# A nanobody against a bacterial UPF0033 domain-containing protein

The starting design was a 125-residue nanobody that sat with its CDR2 and CDR3 loops against a helix and the neighbouring strand of its target, a bacterial UPF0033 domain-containing protein. All the structures and binding effects here were computed, and none was measured.

Target sequence: MKMSKQEIKKLDLRGEICPYPMLKTNEELDSNKDLNILEVMTDHSPALSTIPPQALKRGFEVEINEINNSEWKITLTKEIEGEKK

Starting nanobody: QVQLQESGGGLVQAGGSLRLSCAASGRTDSIKSMGWFRQAPGKEREFVAAILLKYGVTKYVDSVKGRFTISRDNSKNTVYLEMNSLKPEDTAVYYCGAGNTNLIRPRGGYDVDYWGQGTQVTVSS

Structure prediction before any mutation:
Amino acid sequence: MKMSKQEIKKLDLRGEICPYPMLKTNEELDSNKDLNILEVMTDHSPALSTIPPQALKRGFEVEINEINNSEWKITLTKEIEGEKK
Amino acid sequence: QVQLQESGGGLVQAGGSLRLSCAASGRTDSIKSMGWFRQAPGKEREFVAAILLKYGVTKYVDSVKGRFTISRDNSKNTVYLEMNSLKPEDTAVYYCGAGNTNLIRPRGGYDVDYWGQGTQVTVSS
């Protein structure tokens, strides 16, 4: 099981357009070293192409879920080496 | 159930090119991710490339970046691996994998729920 205090943050970026969904997501990933899970909400579909590569480069697993026809949740989960299943 | 059928393997000289195909059939509406793994004799299966079918997000293992390209044709439930500048160390059985989640990991890989039977790629020097 998890043994450290997990940091889960929700970042609601609906209404934001390029380049701000990516920039604000990157800022959060870079500034919060305790962050384990960042859930990003966006209604700007280009963010689905710009956010994942940057998160993967930073060591985060990327999962994309459609909430409705025009809204998505991008879940970014810190990958911890040696994690037990 | 989902079935995966690989094709396009074969023998090619170093520096050559091959294109692998993986066609999915059965209950394909649940498939969110697809990709390629390979296994050389005496080695463990390793990740090569993956793509999220709906969103087009891709990831490659470092050793194939710039040489291999994964792509998709969603109308045919098919993914392709275009392999250029092939090297003898690319020799392996290449397996198609498919998963039920839109998930890609930073070191490559994804959750594979279905495997193909594999296709042999042999690169001669």

Numbering runs sequentially along each chain, without an antibody scheme. In the nanobody's CDR2, Lys54 formed a salt bridge with target Glu66, while Tyr55 and Val57 covered hydrophobic surface. In CDR3, Asn102 and Ile104 made backbone-to-backbone hydrogen bonds with target Ile64 and Val62. Beyond them, Pro106 nestled against the target, flanked by Arg105 and Arg107, which paired with target Glu61 and Glu81. Each variant was built on the best design so far, called the reference, and compared with it.

1. The swap p.Tyr55Asn gave a large predicted loss. In the reference, this CDR2 tyrosine lay against target Leu48, Ile64 and Trp72; with asparagine, the nanobody could not be placed reliably. A small polar side chain was probably a poor substitute for a ring on that hydrophobic patch.

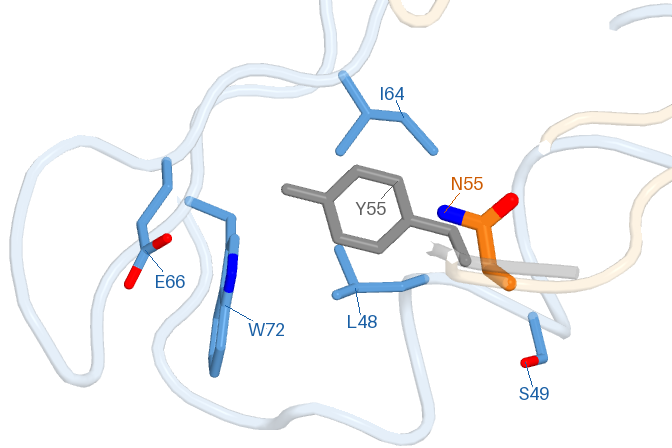
The p.Tyr55Asn site, with the old side chain in gray, the new one in orange, and target Leu48, Ser49, Ile64, Glu66 and Trp72 in blue. In every panel, a dashed line is a polar contact in that particular model; the text follows the consensus of the predictions, so the two can differ.

2. With p.Pro106Leu in CDR3, predicted binding was weaker. Proline had touched target Leu56, Gly59, Phe60, Glu61 and Glu79, whereas leucine kept only Gly59 and Phe60. The neighbours shifted too: Leu103 left target Glu61, Arg105 settled against it, and Arg107 gained a salt bridge to target Glu79. The compact proline ring seemed to fit this spot better.

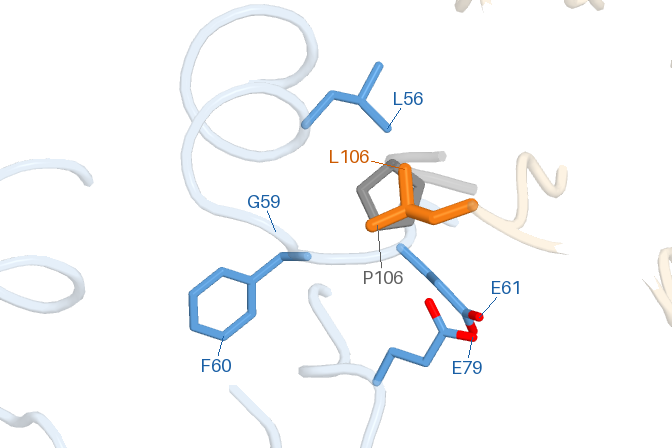
The p.Pro106Leu swap beside target Leu56, Gly59, Phe60, Glu61 and Glu79.

3. The CDR2 variant p.Lys54His + p.Tyr55Asn + p.Val57Tyr was expected to be a much weaker binder. The original residues had supplied the salt bridge to target Glu66, the cover over the hydrophobic patch and a contact with target Pro52. No dependable model of the complex emerged. Asn55 had already been damaging alone, so the other swaps could not be judged.

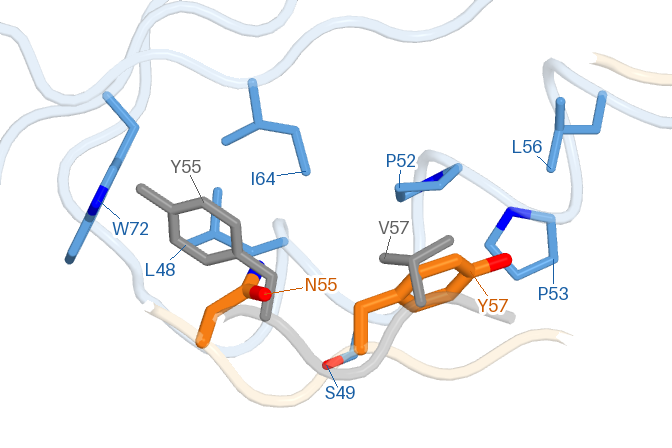
The p.Tyr55Asn + p.Val57Tyr swaps among target Leu48, Pro52, Leu56, Ile64 and Trp72.

4. Shortening a CDR2 side chain with p.Leu52Val was expected to hurt. Leu52 had only grazed target Ile64, yet the variant's position on the target became uncertain. So light a contact did not explain the result; perhaps the leucine supported the binding loops.

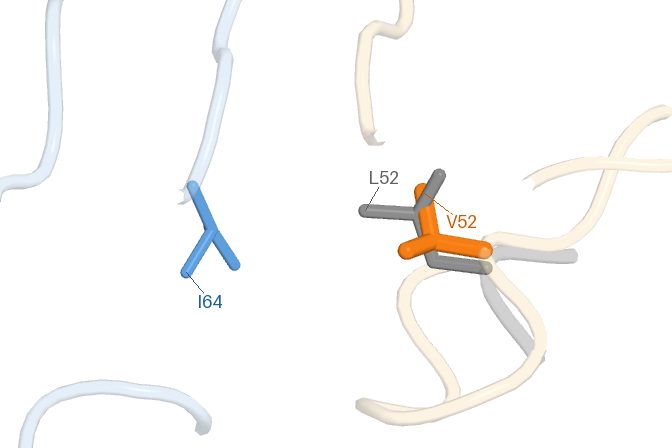
The p.Leu52Val swap near target Ile64.

5. For p.Tyr55Ile + p.Pro106Asp + p.Arg107Tyr, predicted binding was much weaker. The variant gave up the aromatic ring on target Leu48, Ile64 and Trp72, the closely fitted proline and the salt bridge to target Glu81 all at once. With no trustworthy pose, the blame could not be divided.

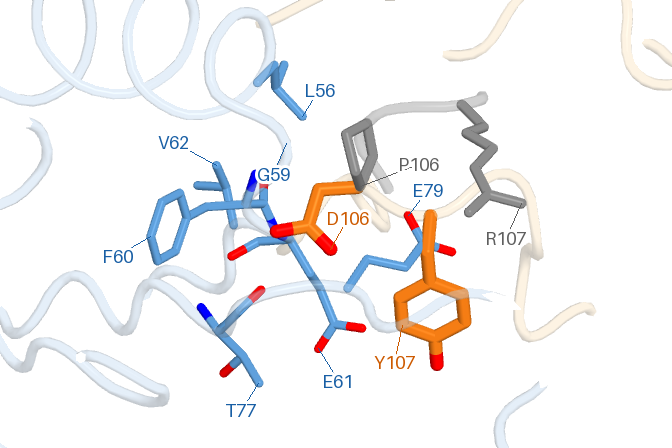
The p.Pro106Asp + p.Arg107Tyr swaps, overlaid on the reference pose, near target Leu56, Gly59, Phe60, Glu61 and Glu79.

6. On its own, p.Arg107Tyr produced a predicted gain. Arginine's salt bridge with target Glu81 gave way to a tyrosine resting against Gly59, Glu79 and Glu81 in the target's loops. Even beside acidic residues, a broad ring apparently offered more than a charge pair, a benefit hidden in the previous combination. This variant became the reference.

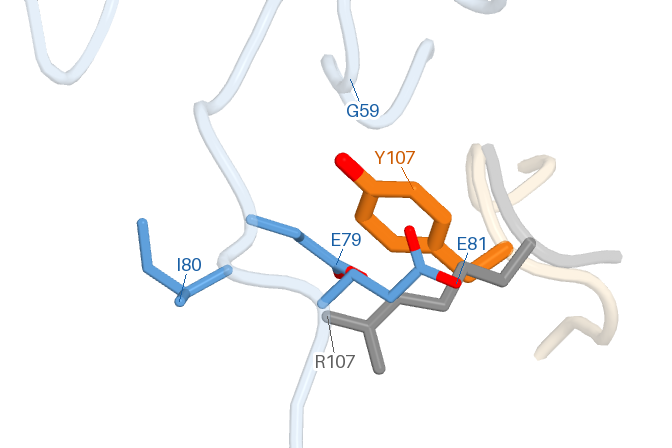
The p.Arg107Tyr swap with target Gly59, Glu79, Ile80 and Glu81.

7. Combining p.Tyr55Lys + p.Val57Ile + p.Pro106Ile led to a large predicted loss. The swaps altered the residues on the hydrophobic patch, on target Pro52 and around target Phe60, and the binding pose was left unresolved. Putting a charge on the patch and removing the proline were both plausible causes, though neither was isolated.

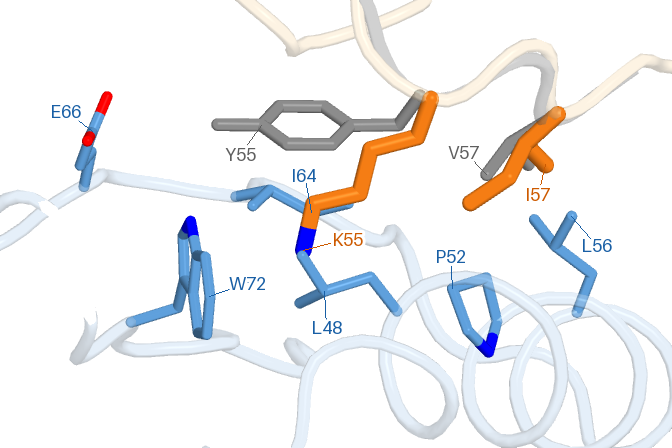
The p.Tyr55Lys + p.Val57Ile swaps, overlaid on the reference pose, with target Leu48, Pro52, Leu56, Ile64 and Trp72.

8. The variant p.Ser30Asp + p.Leu103Arg + p.Asp111Pro was expected to be a stronger binder. Leu103 had leaned on Glu61 and Glu63 of the target strand; arginine kept the Glu63 contact and formed a salt bridge with Glu61. Nearby, Asn102 gained a hydrogen bond to the backbone of target Ile64, and Arg105 added packing against target Glu61. Nanobody positions 30 in CDR1 and 111 in CDR3 made no lasting contact before or after. Matching the strand's negative charge was the most visible explanation, but the swaps were not separated, and all three entered the reference.

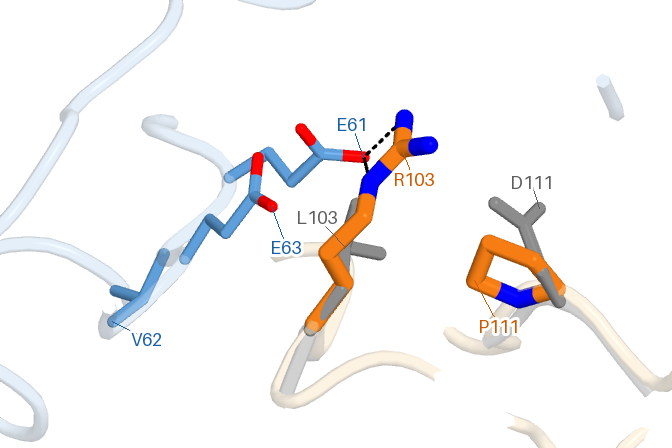
The p.Leu103Arg + p.Asp111Pro swaps with target Glu61, Val62 and Glu63.

9. With p.Thr58Leu + p.Ile104Val + p.Pro106Ile, predicted binding became far weaker. All three original residues had met Leu56 on the target helix, although Thr58 only brushed it. Disturbed packing around that leucine was a reasonable guess, but the modelled complex was too uncertain to confirm it.

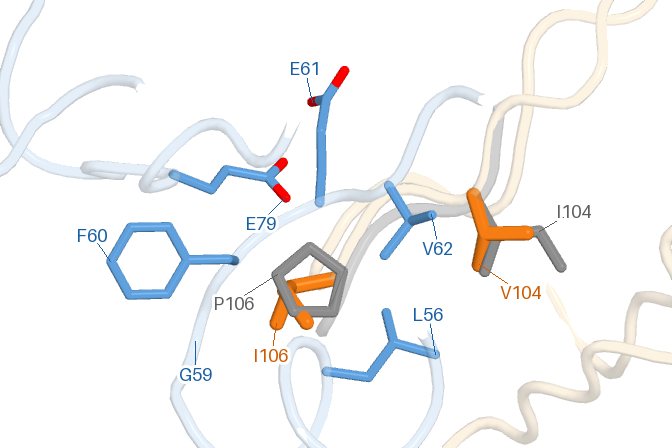
The p.Ile104Val + p.Pro106Ile swaps beside target Leu56, Gly59, Phe60, Glu61, Val62 and Glu79.

10. The CDR3 swap p.Ile104Tyr was expected to hurt badly. Tyrosine preserved the backbone hydrogen bond with target Val62 but lost isoleucine's contact with target Leu56. Arg103 gained a salt bridge to target Glu63, while two contacts present in the reference disappeared: the bridge from Arg105 to target Glu79 and the packing of Tyr107 against target Ile80. The larger ring probably fitted poorly and unsettled the loop.

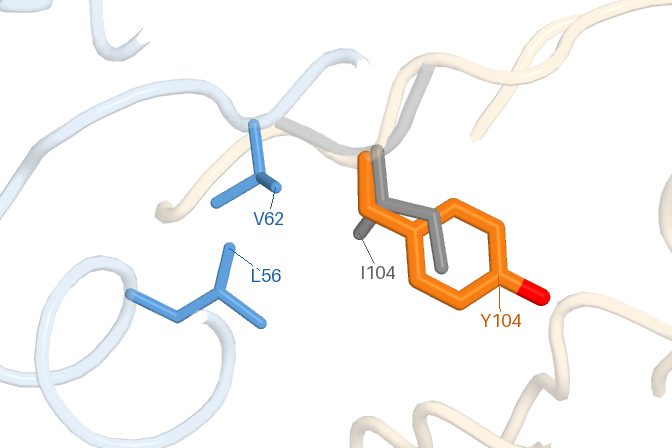
The p.Ile104Tyr swap with target Leu56 and Val62.

11. At the same position, p.Ile104His brought a large predicted loss. Histidine retained both the bond to target Val62 and the contact with target Leu56, although Arg105 let go of target Glu79. Merely reaching Leu56 therefore seemed insufficient. Taken with the tyrosine result, this suggested a preference for a branched, nonpolar side chain over a ring with polar atoms.

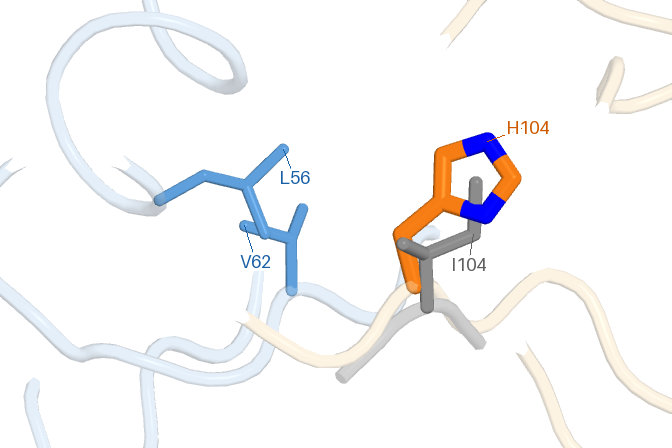
The p.Ile104His swap with target Leu56 and Val62.

12. The combination p.Leu52Lys + p.Arg103Tyr + p.Pro106Leu was expected to be a far weaker binder. It removed the salt bridge from Arg103 to target Glu61, introduced a charge where Leu52 had skimmed target Ile64, and repeated a proline swap already unfavourable alone. Any of these could have contributed, and no convincing placement was found.

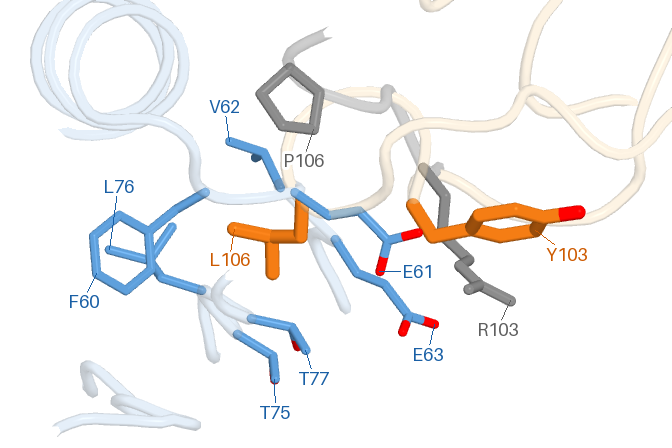
The p.Arg103Tyr + p.Pro106Leu swaps, overlaid on the reference pose, near target Phe60, Glu61, Val62 and Glu63.

13. Restoring the starting residue with p.Tyr107Arg made predicted binding weaker. Tyrosine had spread across target Gly59, Glu79, Ile80 and Glu81, while arginine touched only Glu79 and did not recover its original salt bridge. Arg105 also lost its hold on target Glu79. The preference for tyrosine thus held in a second background.

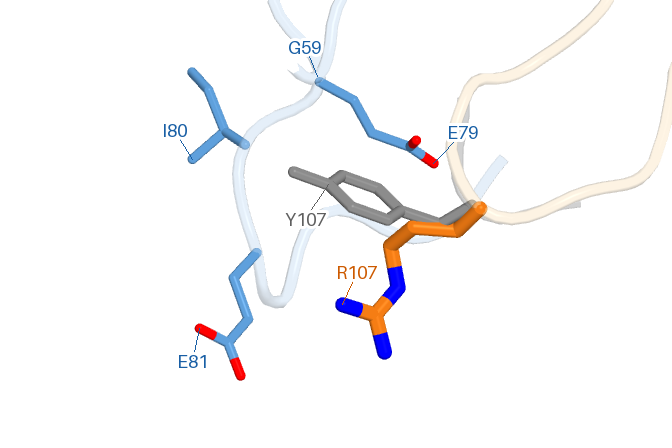
The p.Tyr107Arg swap beside target Gly59, Glu79, Ile80 and Glu81.

14. In CDR2, p.Leu52Ser caused a large predicted loss. The faint contact with target Ile64 vanished, and, more tellingly, Asn102 in CDR3 lost both its backbone-to-backbone hydrogen bond and its packing with that same residue. Together with the valine result, this suggested that leucine's bulk helped hold CDR3 against the target strand.

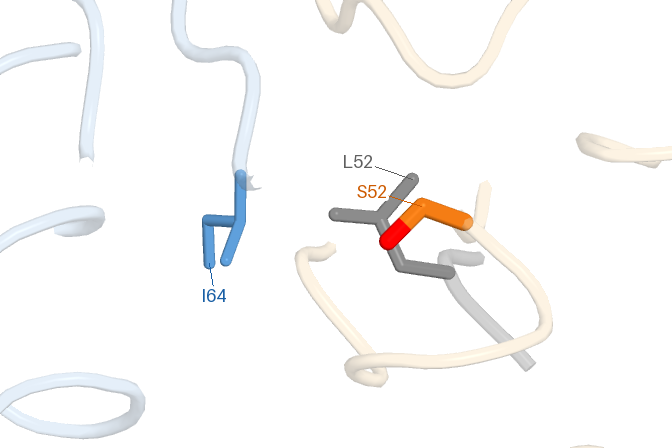
The p.Leu52Ser swap near target Ile64.

15. Together, p.Tyr55Ile + p.Val57Thr + p.Ile104Asn were expected to hurt severely. The original side chains had covered target Leu48, Ile64, Pro52 and Leu56, all nonpolar. Each replacement was smaller or more polar, which probably suited that surface poorly, but there was no reliable pose from which to read new contacts.

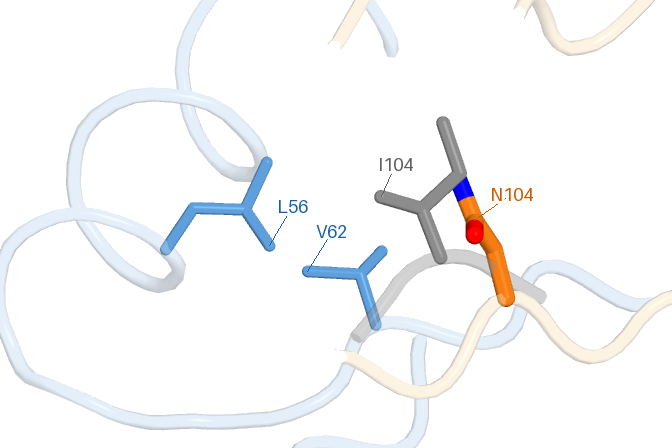
The p.Ile104Asn swap, overlaid on the reference pose, with target Leu56 and Val62.

16. The CDR3 swap p.Tyr110Ile was expected to help. Neither side chain held a steady contact with the target, so the effect was presumably indirect, perhaps through loop shape. The nanobody's Lys59 now met target Leu56, and the backbones of Tyr107 and Gly108 hydrogen-bonded to target Glu79. In exchange, Arg105 lost its salt bridge to target Glu79, and Asn102 lost a hydrogen bond to target Ile64 while keeping their backbone pairing. This variant became the reference.

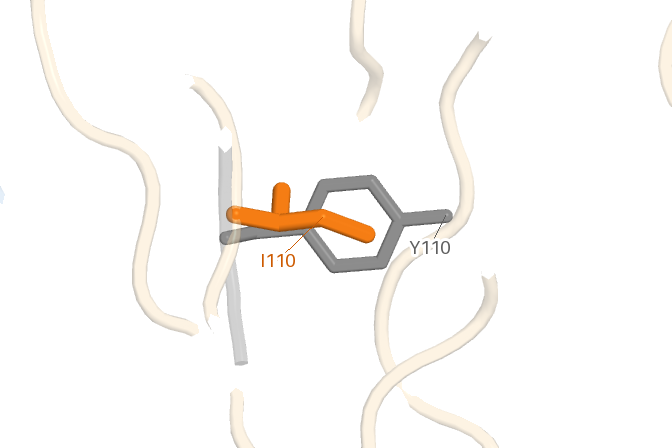
The p.Tyr110Ile swap, with no target residue close enough to be drawn.

17. With p.Pro106Asp, predicted binding was weaker. Proline's broad packing gave way to a backbone hydrogen bond with target Glu79, and aspartate's negative charge sat close to that same glutamate. Tyr107 lost contact with target Gly59 and Glu81, and Gly108 lost its bond to target Glu79. As with leucine, the missing proline fit probably mattered, here compounded by repulsion.

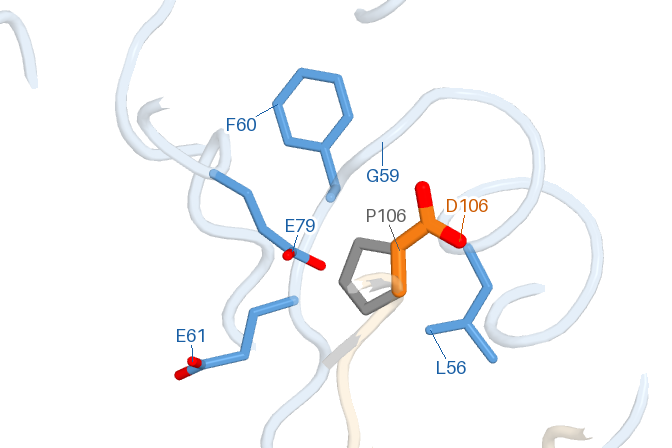
The p.Pro106Asp swap among target Leu56, Gly59, Phe60, Glu61 and Glu79.

The best design overall was variant 16, carrying p.Ser30Asp + p.Leu103Arg + p.Arg107Tyr + p.Tyr110Ile + p.Asp111Pro. It was expected to be a much stronger binder than the starting nanobody, and its interface was modelled with confidence.

Final nanobody: QVQLQESGGGLVQAGGSLRLSCAASGRTDDIKSMGWFRQAPGKEREFVAAILLKYGVTKYVDSVKGRFTISRDNSKNTVYLEMNSLKPEDTAVYYCGAGNTNRIRPYGGIPVDYWGQGTQVTVSS

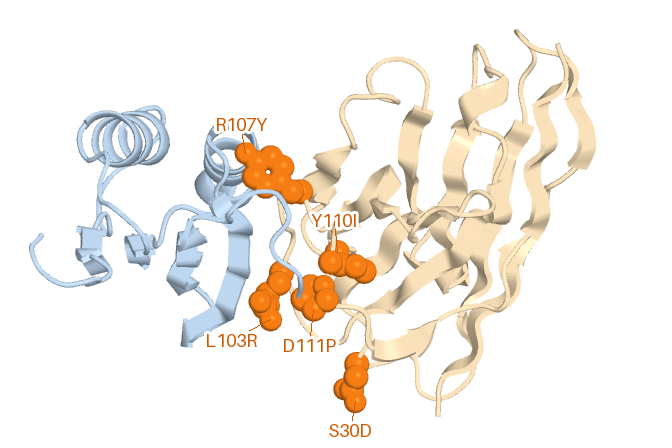
The whole final complex, with the target in pale blue, the nanobody in pale orange and the side chains that differ from the start as orange spheres.

So what did this target want from a binder? Over its hydrophobic surface, the predictions favoured the nanobody's aromatic Tyr55 on target Leu48 and Ile64, aliphatic Ile104 on target Leu56, and compact Pro106 beside target Gly59 and Phe60. Along the target strand, they favoured backbone pairing through Asn102 and Ile104, apparently supported by Leu52. The best design also kept Val57 on target Pro52 and met target Glu66 and Glu61 with positive Lys54, Arg103 and Arg105, although none of these was tested singly. At the target loop around Glu79, the predictions preferred tyrosine to arginine at nanobody position 107, with isoleucine at 110 seeming to help indirectly. They argued against shrinking Leu52, putting a small polar residue at 55 or a ring at 104, and replacing Pro106, whether with a bulkier side chain or an acidic one.